Designing a nanobody against a lumazine-binding protein from Aspergillaceae

Target, the lumazine-binding protein (possibly a single domain of it): MRNPTCPQDIKPTRTADFHEILAVAKLYTDAVRTSNPECIHKSFHKDATMCGHIGPDFANGPVTDLLEIMKEKGPEPSLISHLHILSTTPTTAIVEVDAEVDTVGFRDHLCMAKVDGRWQVMTKLYHLYEKKRA

Starting nanobody, numbered sequentially along the chain: EVQLVESGGGLVQAGGSLRLSCAASGFTFRLHIFGWYRQAPGKQRVVVASIYPGGTTEYPDSVKGRFTISRDNAKNTVYLQMNSLKPEDTAVYYCAKTLVGFGYIEHWGQGTQVTVSS

Structure prediction before any mutation:
Amino acid sequence: MRNPTCPQDIKPTRTADFHEILAVAKLYTDAVRTSNPECIHKSFHKDATMCGHIGPDFANGPVTDLLEIMKEKGPEPSLISHLHILSTTPTTAIVEVDAEVDTVGFRDHLCMAKVDGRWQVMTKLYHLYEKKRA
Amino acid sequence: EVQLVESGGGLVQAGGSLRLSCAASGFTFRLHIFGWYRQAPGKQRVVVASIYPGGTTEYPDSVKGRFTISRDNAKNTVYLQMNSLKPEDTAVYYCAKTLVGFGYIEHWGQGTQVTVSS
Repeated sequence: MRNPTCPQDIKPTRTADFHEILAVAKLYTDAVRTSNPECIHKSFHKDATMCGHIGPDFANGPVTDLLEIMKEKGPEPSLISHLHILSTTPTTAIVEVDAEVDTVGFRDHLCMAKVDGRWQVMTKLYHLYEKKRA
Repeated sequence: EVQLVESGGGLVQAGGSLRLSCAASGFTFRLHIFGWYRQAPGKQRVVVASIYPGGTTEYPDSVKGRFTISRDNAKNTVYLQMNSLKPEDTAVYYCAKTLVGFGYIEHWGQGTQVTVSS
């Protein structure tokens, strides 16, 4: 252990923060599986946005669009997902969500911030995939 | 209950025009991709126009320049303006929707017949 006042020896992100970040990201994928709006309220900031391309169009809108999508679509209990933390700072994180159901897949970048002591998704950047099954 | 109700079909002479309407209800209209499809007798249903939530449109070569899809989010209605109609355009025309983020058609209307006479 080096001298604790040396800047390179100060741990930049608590191990507990990695667990909290992944737990919040898991709430998002749980929301998709269950169509439960409370999972979104617990994981996304109230002013959070989501954006990405829908066919040729770039879409940029509020997280309430996700709530409407989930309500109309209903639960996706067959969703499989993988979560990967790409980057952290003491107050920010980027989480990759790789996920798929029967005929479609998606990959999201969740841009997260620690706000009032809680990790929350501030924006979701998504890419939608057509998934071919053999 | 989700509803897509097509109207505006009928008999028209070749070279003529027709405007189809698709009245939508029971879902969040602005979050949907809409399409017009047609099915000629003995043929499969094929797309003739698509419109995305942001207003971008797509057409196959067979109708490009003659057909125009549009949407009115305030009236929850999708339109198909068909100009320079040909006998080969004779078909049942269907309105269809898909929710953003899906790659398959969620719901079909009941269809409206378009007949183009020579």

All structures and outcomes here are computed rather than measured, and real binding may differ.

1. L31F and Y52V alter the binder's Leu31, which rests on target Asp65 from CDR1, and Tyr52, which covers target Ile54, Gly55 and Pro56 from CDR2. Predicted affinity falls far below that of the starting sequence, which remains the working design. No reliable pose emerges, so contacts cannot show which change is responsible.

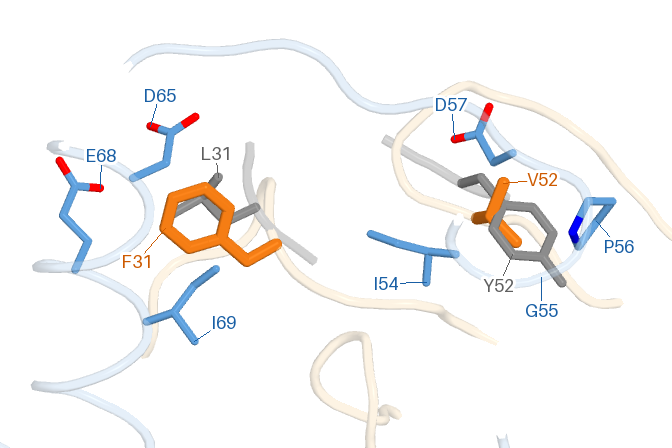
L31F and Y52V near target Ile54, Pro56 and Asp65, with old side chains gray, new ones orange and target residues blue. Here and below, any dashes link polar atoms that lie close in one sampled model; the text counts only contacts that most of the models share.

2. G103Q adds a side chain to a CDR3 glycine that only brushes target Val104. The modelled hold is about as tight as before, and the change is dropped. Gln103 lies against target Glu130 and hydrogen-bonds to it, perhaps only repaying the cost of taking both polar groups out of water.

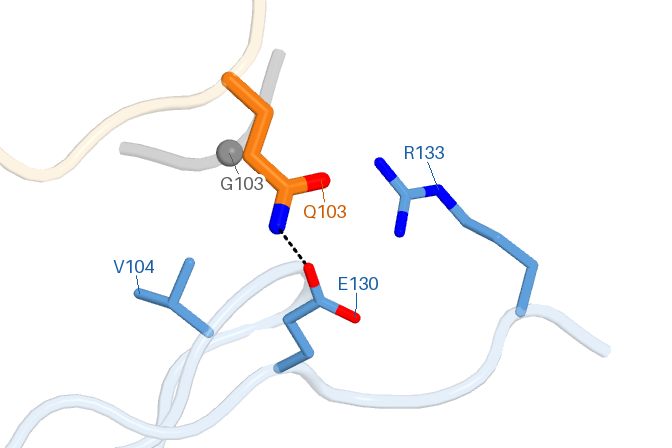
G103Q with target Val104, Glu130 and Arg133.

3. L31V shortens the binder leucine on target Asp65, while G55L enlarges a CDR2 glycine that grazes target Asp57. The pair makes little difference to predicted complex formation and is not kept. Val31 reaches target Ile69 as well as Asp65, and Leu55 hardly engages. Binder Tyr52 loses packing on target Ile54 and Gly55, so gains and losses may cancel.

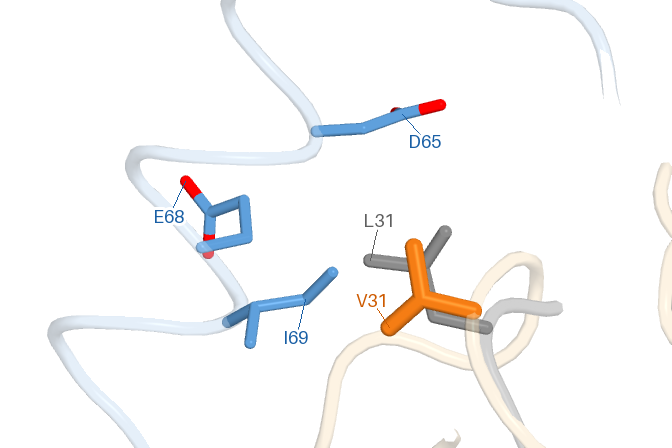
L31V with target Asp65, Glu68 and Ile69.

4. R30Y replaces the CDR1 arginine salt-bridged to target Asp65, and Y52M replaces the ring over target Ile54, Gly55 and Pro56. The bottom line is far poorer predicted binding, and both are discarded. The binder cannot be placed with confidence; losing the charge pair, the ring or both could be the cause.

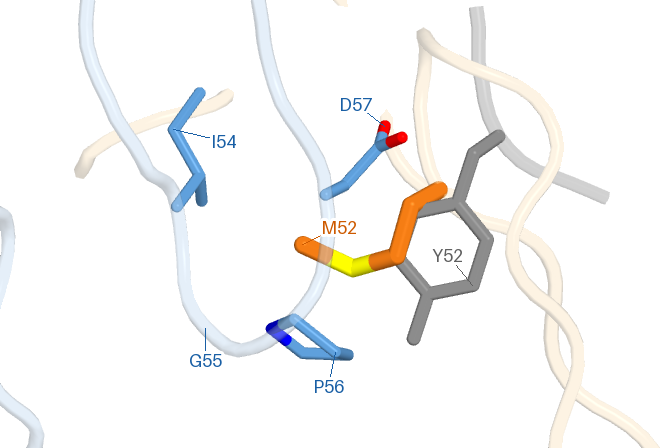
Y52M with target Ile54, Gly55, Pro56 and Asp57.

5. T28V and R30F put hydrophobic groups in CDR1, where Thr28 hydrogen-bonds to target Glu68 and Arg30 pairs with target Asp65. Computed affinity decreases, so the working design stands. The pose is uncertain, but neither new side chain can hydrogen-bond to a carboxylate, which plausibly suits this acidic helix poorly.

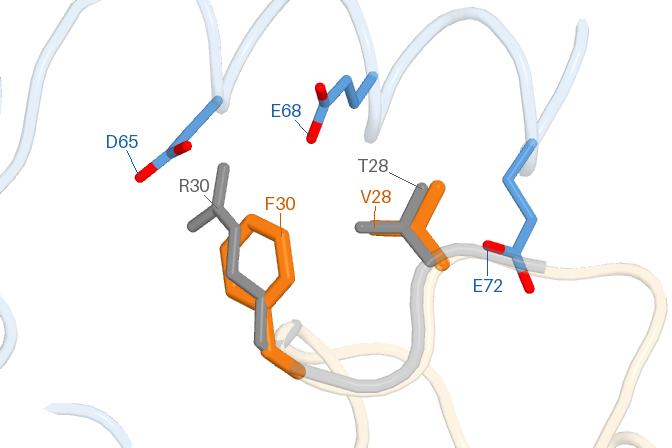
T28V and R30F with target Asp65, Glu68 and Glu72.

6. P53I replaces a CDR2 proline that scarcely meets target Ile54 and Asp57, and V100I extends a CDR3 valine lying on target Ile54 and Ile69. The predicted hold is tighter, and both changes enter the working design. Ile53 settles against target Ile54 and Ala59, and Ile100 keeps the valine's partners, although binder Tyr52 leaves Ile54. Burying more nonpolar surface probably helps, but neither change can be credited alone.

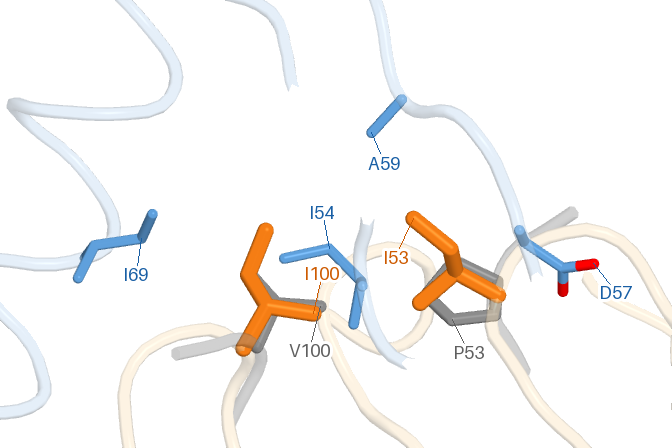
P53I and V100I with target Ile54, Ala59 and Ile69.

7. T28S removes a methyl group from the binder threonine that hydrogen-bonds to target Glu68. Complex formation is expected to be much the same, and threonine stays. Ser28 preserves the bond, suggesting that the methyl contributes little.

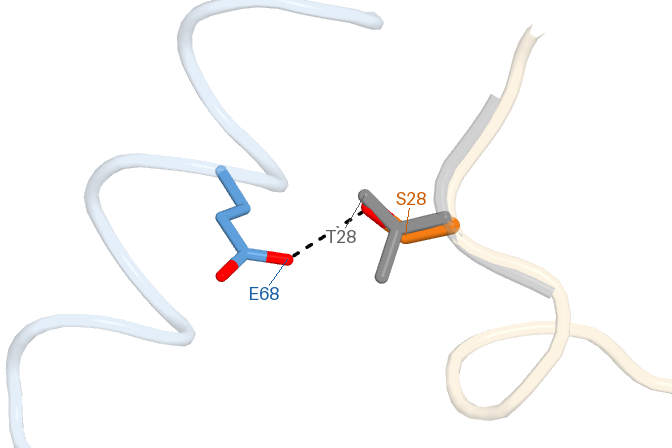
T28S with target Glu68.

8. L99W puts a large ring in CDR3, where leucine sits against target Ile69 and Glu72. Predicted binding is essentially unaffected, so leucine remains. The binder shifts, bringing Trp99 onto target Ile69, Lys73 and Val104, while binder Ile33 and Ile100 come off target Ile54. The extra bulk seems to trade one patch for another.

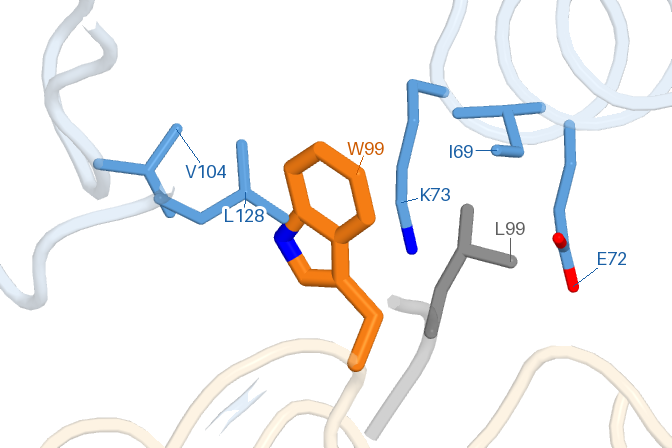
L99W with target Ile69, Glu72, Lys73 and Val104.

9. I53Y replaces the binder isoleucine on target Ile54 and Ala59, and K97M neutralizes the CDR3 lysine salt-bridged to target Glu72. Modelled affinity roughly matches the working design, which is retained. Tyr53 keeps only Ala59, and Met97 hardly reaches Glu72. Binder His32 and Ile105 now press against that glutamate, possibly compensating.

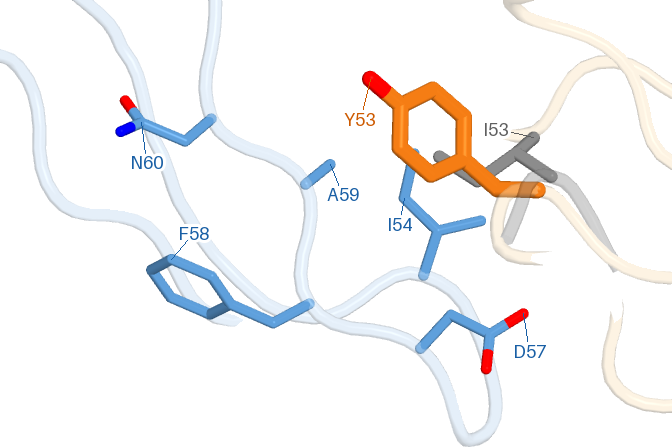
I53Y with target Ile54, Asp57 and Ala59.

10. I100L moves the branch point of the binder side chain touching target Ile54 and Ile69. The computed hold is neither clearly tighter nor looser, and isoleucine stays. Leu100 retains Ile69 but loses Ile54, which a new contact between binder Phe102 and target Leu128 may offset.

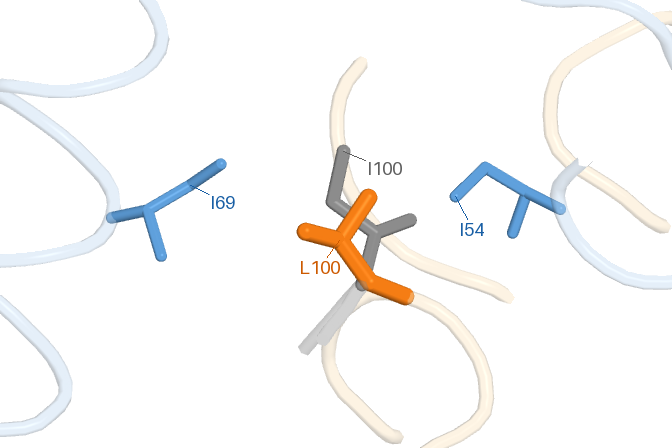
I100L with target Ile54 and Ile69.

11. Y52V shrinks the binder tyrosine on target Gly55 and Pro56, while F102W enlarges the CDR3 ring against target Lys73. The predicted consequence is a loss in complex formation, and neither is kept. Trp102 nestles among target Val32, Leu66, Ile69, Met70, Lys73 and Phe106. However, Val52 meets only target Asp57, binder Ile33 and Ile53 leave target Ile54, and binder Gly55 loses its backbone hydrogen bond to Asp57. Loosening around CDR2 may outweigh the tryptophan's packing, though the two effects are not separated.

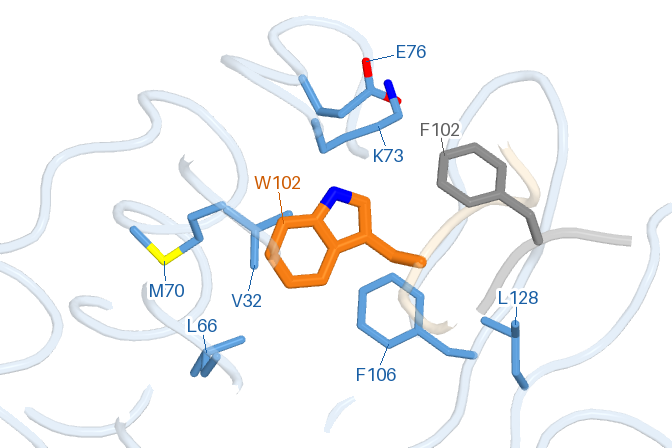
F102W with target Val32, Leu66, Met70, Lys73 and Phe106, the old binder overlaid on the new pose.

12. L99Y swaps the binder leucine on target Ile69 and Glu72 for tyrosine. Overall, predicted binding is little affected, and the change is left behind. The pose adjusts, Tyr99 meets target Ile69 and Lys73, and binder Ile100 loses target Ile54. As with tryptophan, a ring appears merely to redistribute contacts.

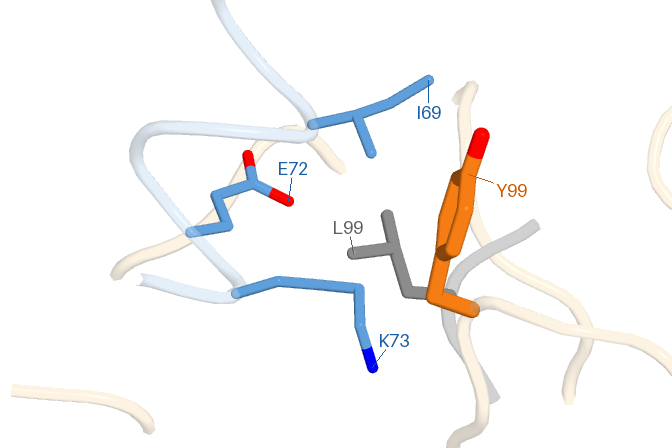
L99Y with target Ile69, Glu72 and Lys73.

13. L31Y introduces a ring where the CDR1 leucine rests on target Asp65. Expected affinity drops relative to the working design, so leucine stays. Tyr31 adds target Ile69, but binder Ile33 parts from target Ile54 and binder Gly55 loses its bond to target Asp57. A bulky ring here may unseat neighboring contacts, consistent with the earlier pairs containing phenylalanine and valine.

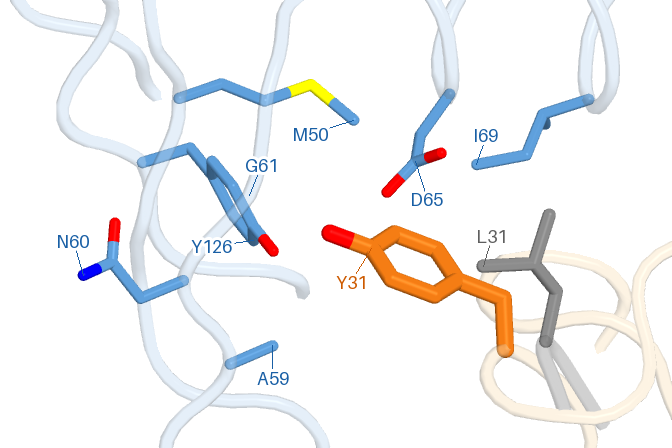
L31Y with target Ala59, Asp65 and Ile69.

14. T56H replaces a CDR2 threonine that leans on target Pro56 and hydrogen-bonds to target Asp57. The modelled hold is looser, and threonine is retained. His56 keeps the proline contact but not the bond. Binder Tyr52 and Ile53 pick up Asp57 while losing target Gly55 and Ile54, respectively, so the small hydroxyl side chain probably helps position this loop.

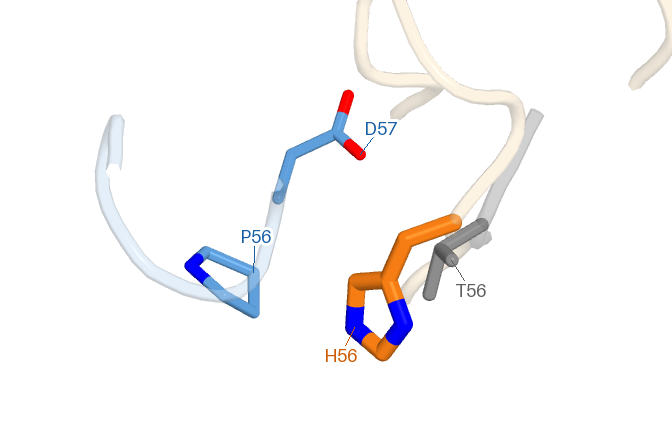
T56H with target Pro56 and Asp57.

15. H32N puts a smaller amide in place of the CDR1 histidine hydrogen-bonded to target Glu72. The result is a predicted gain in complex formation, and Asn32 joins the working design. It makes only marginal contact with Glu72, so the contacts do not explain the gain.

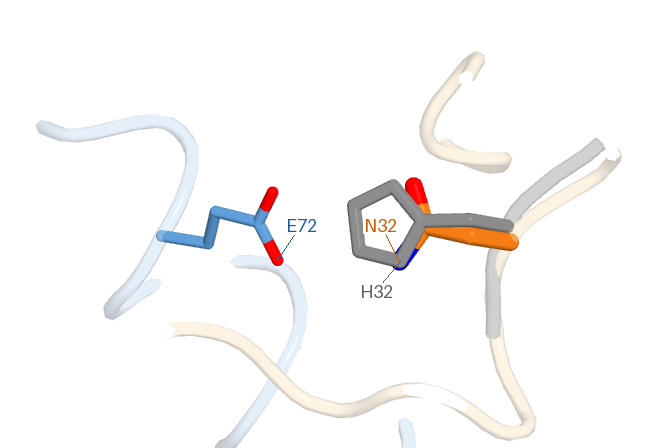
H32N with target Glu72.

16. T56R and G101R install arginines at the binder threonine engaging target Pro56 and Asp57 and at a CDR3 glycine skimming target Ile69 and Leu128. Predicted binding comes out far poorer, and both are rejected. Arg56 keeps Pro56 without bonding to Asp57, CDR2 contacts rearrange much as with histidine, and Arg101 lies on target Ile69. The disturbed loop and a charge against nonpolar surface could both contribute.

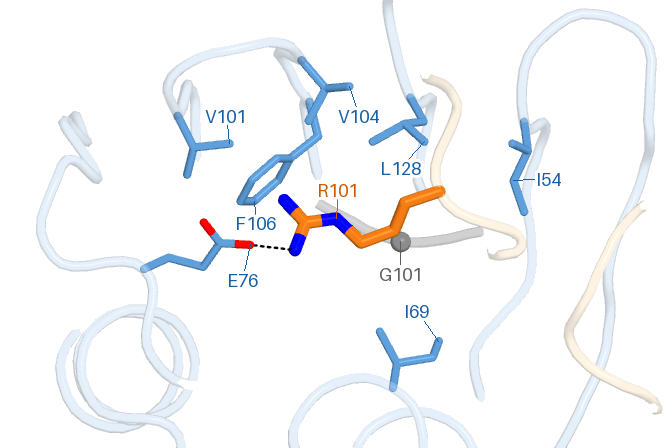
G101R with target Ile69, Phe106 and Leu128.

17. I105T makes the CDR3 isoleucine against target Lys73 smaller and more polar. Predicted affinity increases, and the change is carried forward. Thr105 largely withdraws from Lys73, and binder Leu99 also loses that contact. Meanwhile, binder Asn32 gains a hydrogen bond to target Glu72 and binder Tyr104 meets target Val104. Less bulk may let the loops settle more favorably.

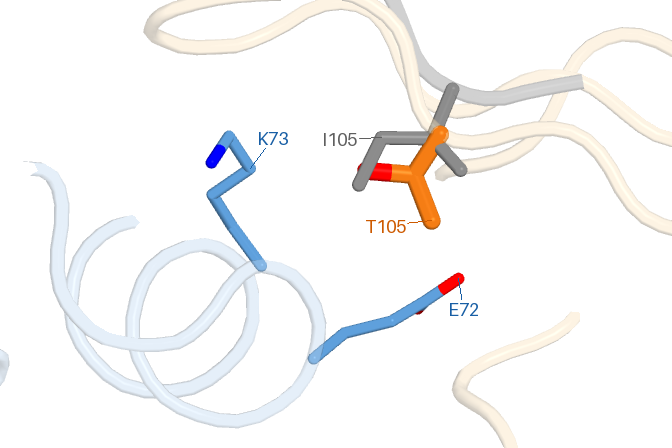
I105T with target Glu72 and Lys73.

The best design combines H32N, P53I, V100I and I105T. It is predicted to bind far better than the start, with a confidently modelled interface.

Final sequence: EVQLVESGGGLVQAGGSLRLSCAASGFTFRLNIFGWYRQAPGKQRVVVASIYIGGTTEYPDSVKGRFTISRDNAKNTVYLQMNSLKPEDTAVYYCAKTLIGFGYTEHWGQGTQVTVSS

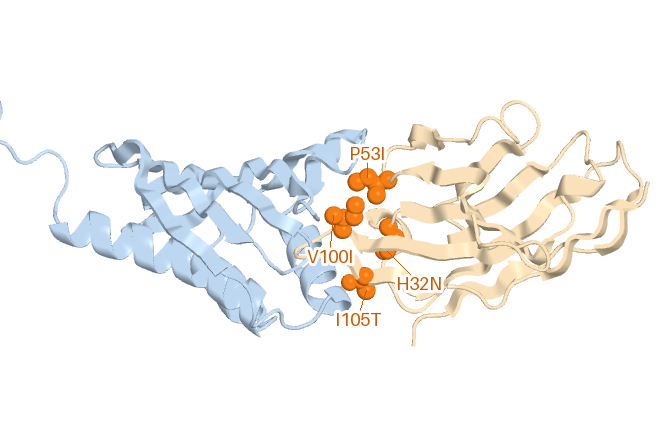
The whole final complex, with the target pale blue, the binder pale orange and side chains that differ from the start as orange spheres.

Against this target, the predictions favor polar partners for the acidic helix: a small hydroxyl at binder position 28 for Glu68, arginine at 30 for Asp65, and asparagine at 32 for Glu72. Binder Lys97 also pairs with Glu72, although its replacement is tolerated alongside I53Y.

They also favor hydrophobic coverage. Binder Ile53 and Ile100 share target Ile54, binder Leu99 covers target Ile69, and binder Tyr104 rests on target Thr103 and Val104. The binder's Phe102 fits among target Val32, Leu66, Ile69 and Phe106. In CDR2, the preferred arrangement lays Tyr52 over target Gly55 and Pro56, while binder Thr56 and the backbone of binder Gly54 and Gly55 hydrogen-bond to target Asp57.

The predictions disfavor an aromatic ring at binder position 31 and bulky replacements at 56. Paired changes also caution against giving up binder Arg30 or Tyr52, or placing arginine at 101. Larger rings at 99 bring no predicted benefit, so weigh each new contact against those it displaces.